User: The target is a STAS-like domain-containing protein from an unclassified Mucilaginibacter: MSIKIVEVINSRNAMFHPDGLKLYTAIINELNNGAKKVQVDFSDIMVLTTQFLNASFGKLMMEKGMVYFYDKVDVISTDHLKTYNEKFNWVVDNIKNKDSYKPFLNMALS

The starting nanobody, numbered sequentially, is: QVQLQESGGGLVQPGGSLRLSCAASGTNFRLLNMGWYRQAPGKERELVASITSRGSIAYAESVEGRFTISRDNVKNTLYLQMNSLKPEDTAMYYCRDFNYLSWGQGTQVTVSS

Backbone model:
Amino acid sequence: MSIKIVEVINSRNAMFHPDGLKLYTAIINELNNGAKKVQVDFSDIMVLTTQFLNASFGKLMMEKGMVYFYDKVDVISTDHLKTYNEKFNWVVDNIKNKDSYKPFLNMALS
Amino acid sequence: QVQLQESGGGLVQPGGSLRLSCAASGTNFRLLNMGWYRQAPGKERELVASITSRGSIAYAESVEGRFTISRDNVKNTLYLQMNSLKPEDTAMYYCRDFNYLSWGQGTQVTVSS
């Protein structure tokens, strides 16, 4: 199953926490409907923030764990987003190491 | 883009140890998030351990405390140290890169008395 983020949030700017929750809900709905794996497609996304990723991928990781996330979610079409890996790893690091609940506060200070 | 080659599998007795290696080429290894998967006959492929480029690690419950994932960014190699092996650990083991979604060809681990 493939989820195109621009269609879920009706925007090319993946910036805001409420839009991250829309992506989270879309992923959970597909998995609850029996999908074994969901592809999350970043095609046409122009801007990405840790607030968006924390509310989407971060929420899934916190609720279900990192092993569940990697088993159920493939992320595609991120080559045009130069900071995707950095932002993704910030979300993962904050969940695993220290203050995992609100990593966007840490990103805003940096 | 990324080519991955596993090695180090083999036959061991219960309680034994093996160290798997995954050599990566074709990209900057130190930037990859990576993991080890396994697939037993008739079962789905499952993640057993993951490590980010910054060193954040996660384990499946079934292997935590027995398996250790690590990476060597100079040698461009991912490792899985497997201790206290059980017959249930018998599987084909694959490394995976999470950035380009590449798989290795796998290395067989067989734990049998």

All structures and outcomes here are computed, not measured.

Binder F98, in CDR3, packs against target Y70. Could F98M give a tighter hold?

Model: No, the predicted hold is looser, and no reliable binding pose emerges. Methionine may be a poor substitute for an aromatic ring against target Y70.

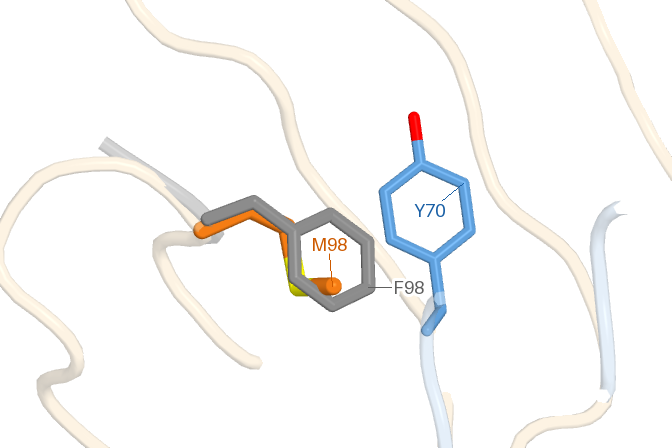
F98M beside target Y70, with the old side chain gray, the new one orange and target residues blue. These views use one predicted model apiece and draw its polar contacts as dashes; the text follows the consensus of the predictions, so the two can differ.

User: Binder T52, in CDR2, only grazes target Y70, N89 and V92. Does T52V do anything to binding?

Model: Yes, it greatly weakens predicted binding, leaving the complex uncertain. Valine is similar in size, so threonine's particular combination of shape and polarity may matter.

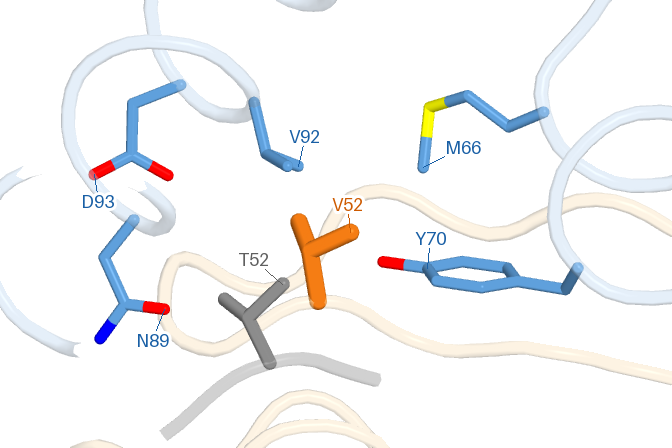
T52V near target Y70, N89 and V92.

User: Beyond T52's light contacts, binder R54 lies against target N89 and salt-bridges D93, while binder L101 rests on target D74. Do T52I, R54Y and L101N together make it stick better?

Model: No, predicted binding is far worse, with no dependable pose. Losing the salt bridge could contribute, but the edits cannot be separated.

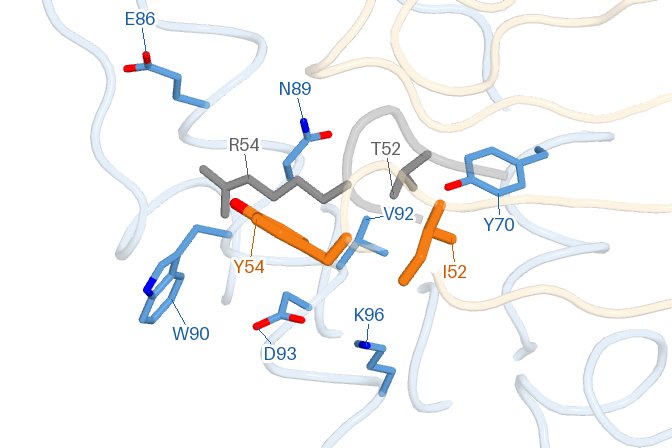
R54Y and T52I near target Y70, N89 and D93.

User: Binder I57, in CDR2, hydrogen-bonds to target K96 through its backbone. Does I57T bind more tightly than the current lead?

Model: No, it is predicted to bind less tightly, so the starting design stays. Its placement is unclear, and a backbone contact does not explain the loss.

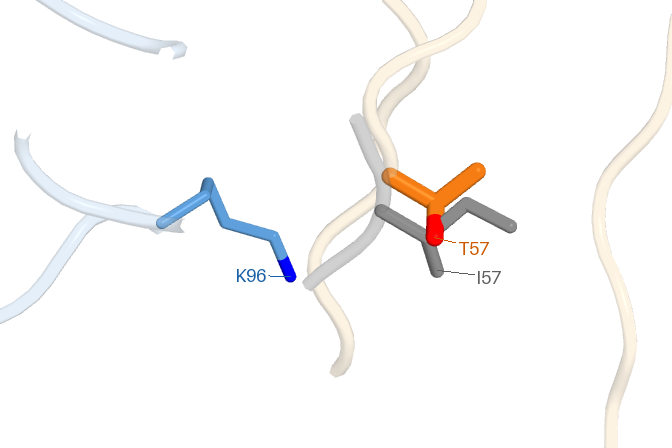
I57T beside target K96.

User: Binder N99, in CDR3, hydrogen-bonds to target N85. After N99H, does binding go down?

Model: No, predicted binding goes up, and this becomes the current lead. Histidine bonds to target D79 instead, perhaps because its longer side chain can reach that acidic loop residue.

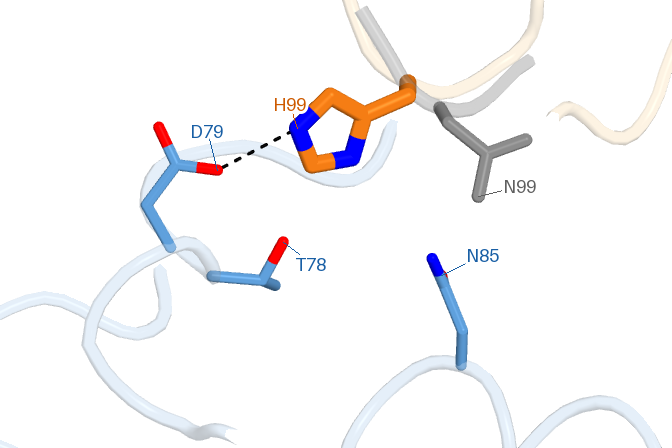
N99H near target T78, D79 and N85.

User: Binder R96, in CDR3, salt-bridges target D74 but sits near the target's positive K37. True or false: R96Q binds less tightly than the current lead.

Model: True, as modelled. Glutamine finds no lasting contact, suggesting that the salt bridge outweighs the nearby repulsion.

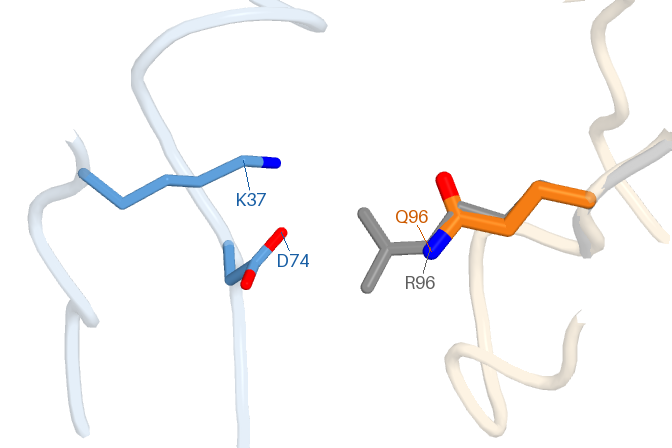
R96Q near target K37 and D74.

User: Binder A58, in CDR2, rests against target M66. Could A58V tighten the hold?

Model: Yes, the predicted hold is much tighter, and A58V joins N99H in the current lead. Valine still meets target M66, and binder T52 now packs against target N89. The larger hydrophobic side chain probably fills the space beside methionine better.

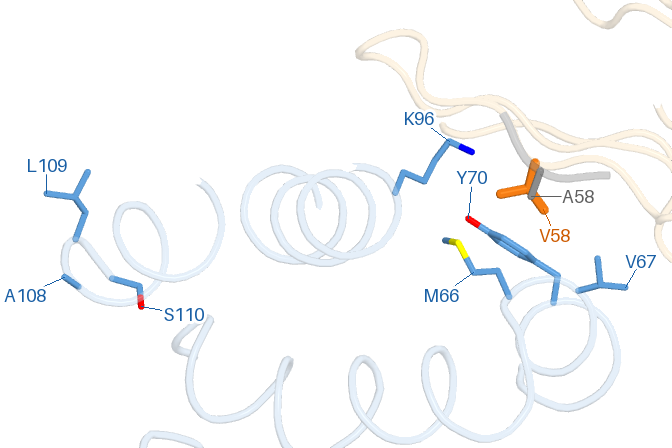
A58V near target M66, V67 and Y70.

User: Binder R54 and R96 pair with target D93 and D74, and binder F98 meets target Y70. Does combining R54Y, R96L and F98W affect binding at all?

Model: Yes, predicted binding weakens sharply, and no convincing complex forms. Removing both arginines while enlarging the ring may cost both charge pairing and fit.

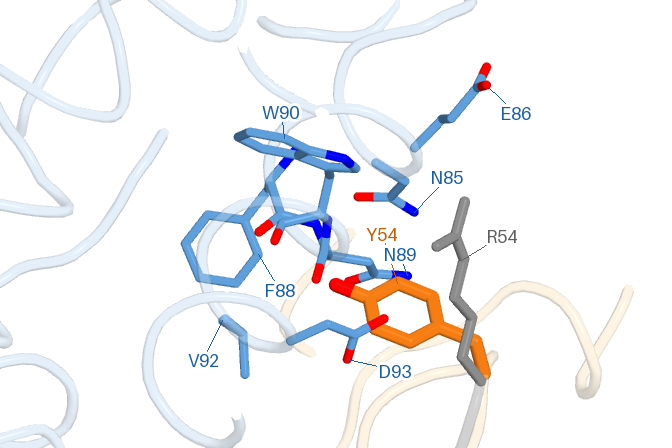
R54Y near target N89 and D93, with the variant laid onto the earlier design's pose.

User: Binder T52 and F98 lie against target N89 and Y70, and binder S56 hydrogen-bonds to target D93. Do T52N, S56E and F98Y together improve sticking?

Model: No, computed binding is far worse, with the pose unresolved. Glutamate could repel target D93, though any of these edits might be responsible.

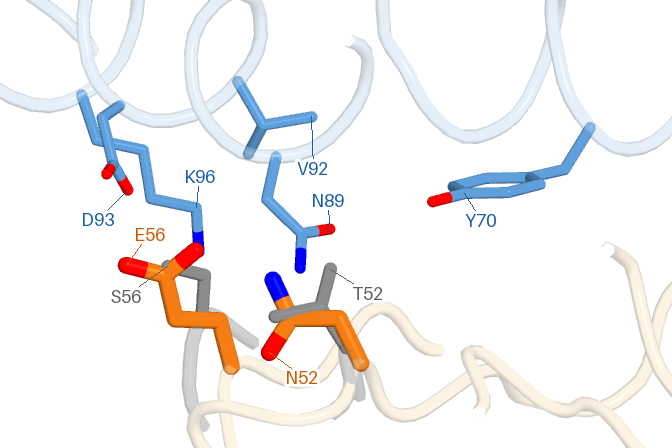
S56E and T52N near target N89, D93 and K96.

User: Binder F98 still contacts target Y70. Does F98L bind more tightly than the current lead?

Model: No, far less tightly in the prediction. Leucine keeps that contact and binder L101 gains one with target I76, but binder H99 loses its bond to target D79. As with methionine, hydrophobicity alone seems unable to replace the flat phenyl ring.

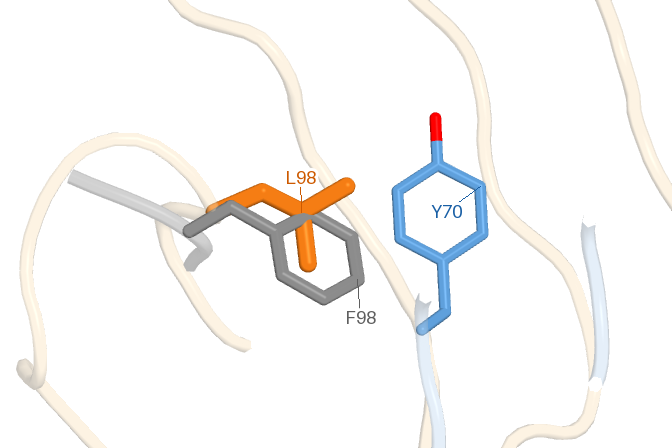
F98L beside target Y70.

User: Binder Y100, in CDR3, just brushes target D79. Does binding drop after Y100K?

Model: Yes, predicted binding drops. Lysine salt-bridges target D79 and binder L101 reaches target I76, but binder H99 switches its hydrogen bond from target D79 to N85. The neighboring histidine and lysine may compete for one aspartate.

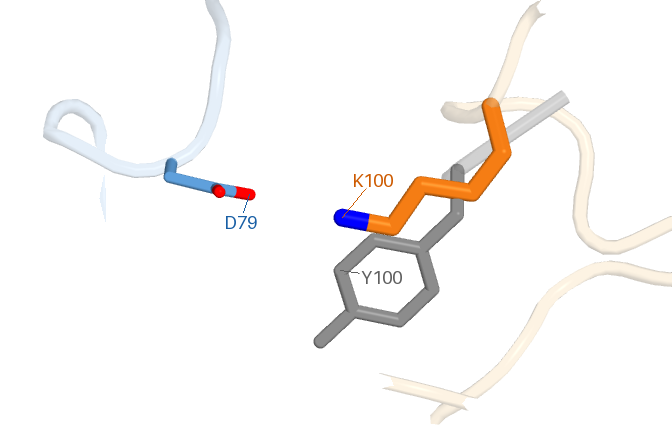
Y100K beside target D79.

User: Binder S50 and F98 both touch target Y70, and binder R54 pairs with target D93. True or false: the S50F, R54H, F98D variant binds less tightly than the current lead.

Model: True, predicted binding is far weaker, without a trustworthy pose. Crowding and charge beside target Y70, or a lost salt bridge, are plausible causes.

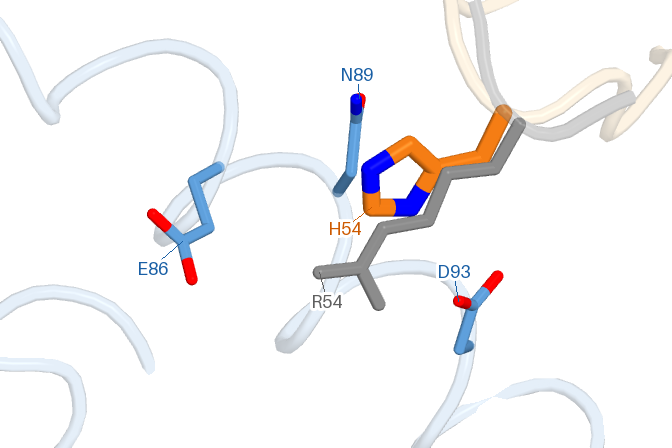
R54H near target E86, N89 and D93.

User: Binder S50 touches target Y70, while binder R96 and L101 meet target D74. Could S50M, R96Y and L101S together tighten the hold?

Model: No, the predicted hold is much looser. Methionine still meets target Y70, tyrosine hydrogen-bonds to target D74, and serine bonds to the backbone of target V75. Binder H99 trades its bond to target D79 for a backbone bond to T78, and both it and binder Y100 rest against target D79. These contacts may not repay the lost salt bridge, though no edit is isolated.

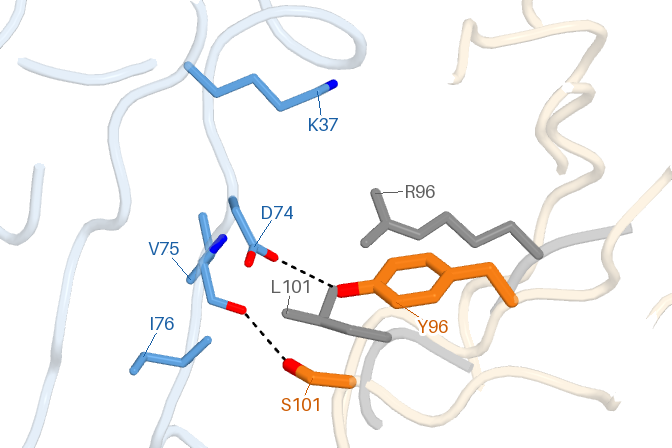
L101S and R96Y near target K37, D74, V75 and I76.

User: Binder T52 lies against target N89, while binder S53 and S56 hydrogen-bond to target N89 and D93. Does combining T52S, S53Q and S56L change binding?

Model: Yes, it severely weakens modelled binding, and the binder cannot be placed reliably. This target helix may need a precise arrangement of short polar side chains.

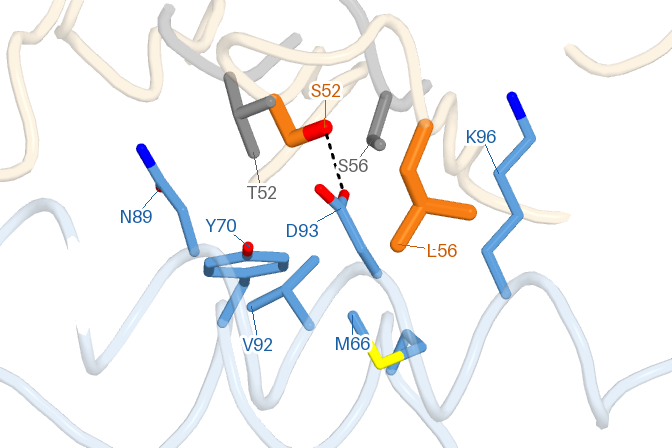
S56L and T52S near target N89, V92 and D93.

User: Binder L31, in CDR1, bonds through its backbone to target N85. Binder H99 hydrogen-bonds to target D79, which binder Y100 grazes. Do L31V, H99T and Y100K together make it stick better?

Model: Yes, predicted binding improves, and all three enter the current lead. Valine keeps the backbone bond, threonine packs against target Y84, lysine salt-bridges target D79, and binder L101 reaches target I76. Since Y100K alone does worse, replacing histidine may relieve competition for the aspartate, although L31V could also contribute.

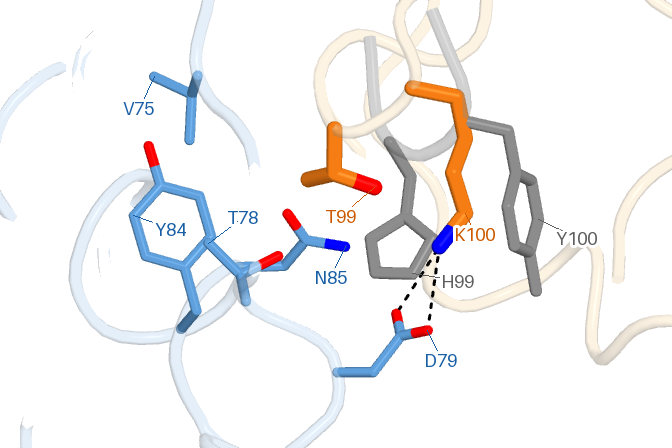
H99T and Y100K near target D79, Y84 and N85.

User: Binder V31 now makes that backbone bond to target N85. Does V31K bind more tightly than the current lead?

Model: No, it is predicted to bind about as tightly, so valine stays. The bond persists, probably because it does not involve the side chain.

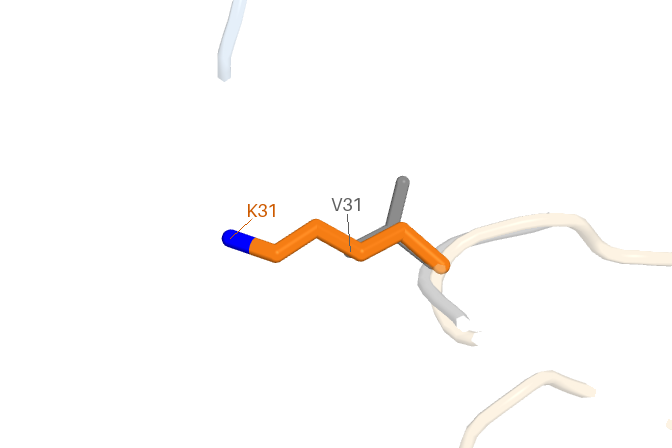
V31K, with no target residue close enough to be drawn.

User: Binder S50, S53 and R96 contact target Y70, N89 and D74, respectively. After S50K, S53A and R96G together, does binding go down?

Model: Yes, computed binding falls steeply, with no settled pose. The likely costs are a lost hydrogen bond, a lost salt bridge and a long charged side chain beside target Y70, in unknown proportions.

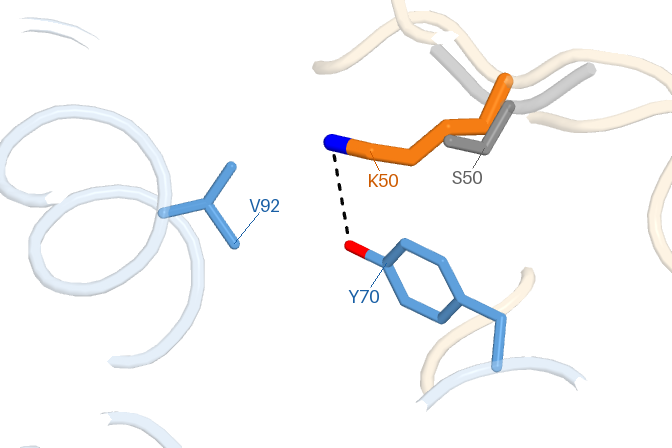
S50K near target Y70 and V92.

User: Binder V31 and S53 bond to target N85 and N89, while binder Y59 skims target V67. True or false: the V31N, S53K, Y59L variant binds less tightly than the current lead.

Model: True, it is expected to bind far less tightly, and its contacts are uncertain. Lysine may fit poorly where serine meets target N89, but the other edits could matter too.

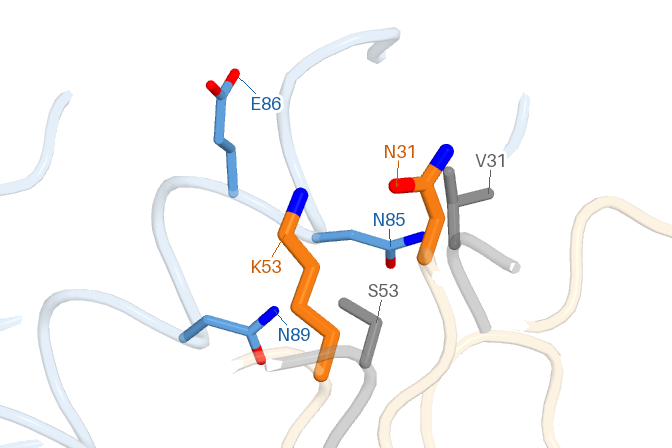
S53K and V31N near target N85, E86 and N89.

User: Binder I57 still bonds through its backbone to target K96. Could I57R give a tighter hold?

Model: No, the predicted hold stays similar, so isoleucine stays. The backbone bond survives, though that leaves unexplained why arginine is tolerated when threonine is not.

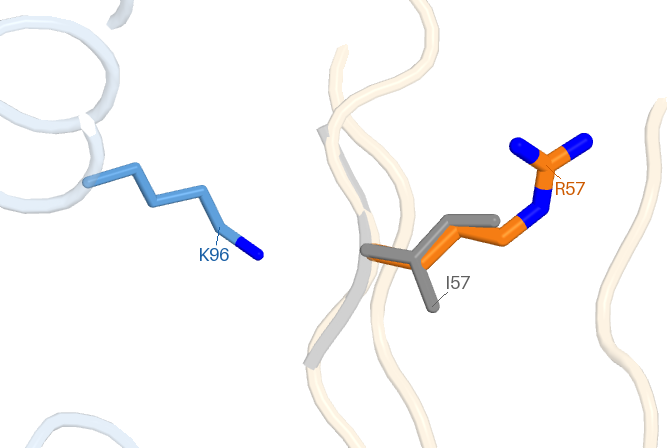
I57R beside target K96.

User: Which design comes out best, and what does this target want?

Model: The best carries L31V, A58V, N99T and Y100K relative to the start, with far better predicted binding and a confidently modelled interface: QVQLQESGGGLVQPGGSLRLSCAASGTNFRVLNMGWYRQAPGKERELVASITSRGSIVYAESVEGRFTISRDNVKNTLYLQMNSLKPEDTAMYYCRDFTKLSWGQGTQVTVSS

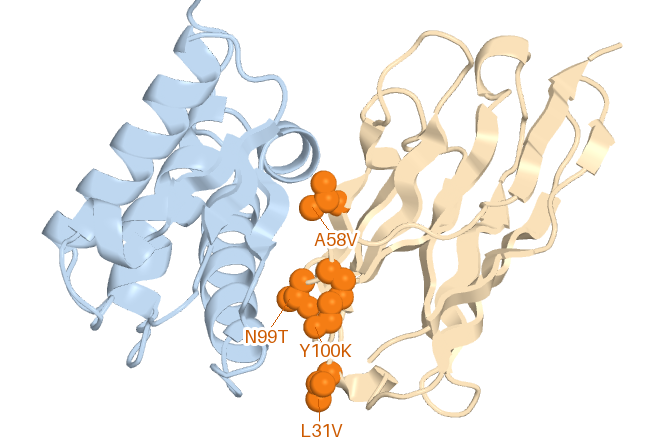
The final complex, with the target pale blue, the binder pale orange and side chains that differ from the start as orange spheres.

The predictions favor close packing around target M66, V67 and Y70, with valine at binder position 58 and phenylalanine at 98, alongside the small S50. The binder's framework residues Y37 and L47 also meet this patch, and its E44 pairs with target K36, though no variant tests these three.

They also favor positive binder side chains facing the target's aspartates: R54 for D93, R96 for D74 and K100 for D79. That lysine brings a gain in the company of binder V31 and T99, while binder L101 packs against target D74 and I76. The binder's short polar N33, T52, S53 and S56 line the target helix bearing N89 and D93. Binder positions 31 and 57 bond through the backbone and accept some substitutions.

The predictions argue against replacing the ring at binder position 98 or the arginine at 96, and against T52V, I57T and placing lysine at 100 alone. Bulkier residues at 50, 53 and 56, and replacements at 54 and 101, also look unfavorable, though that evidence comes only from combined edits.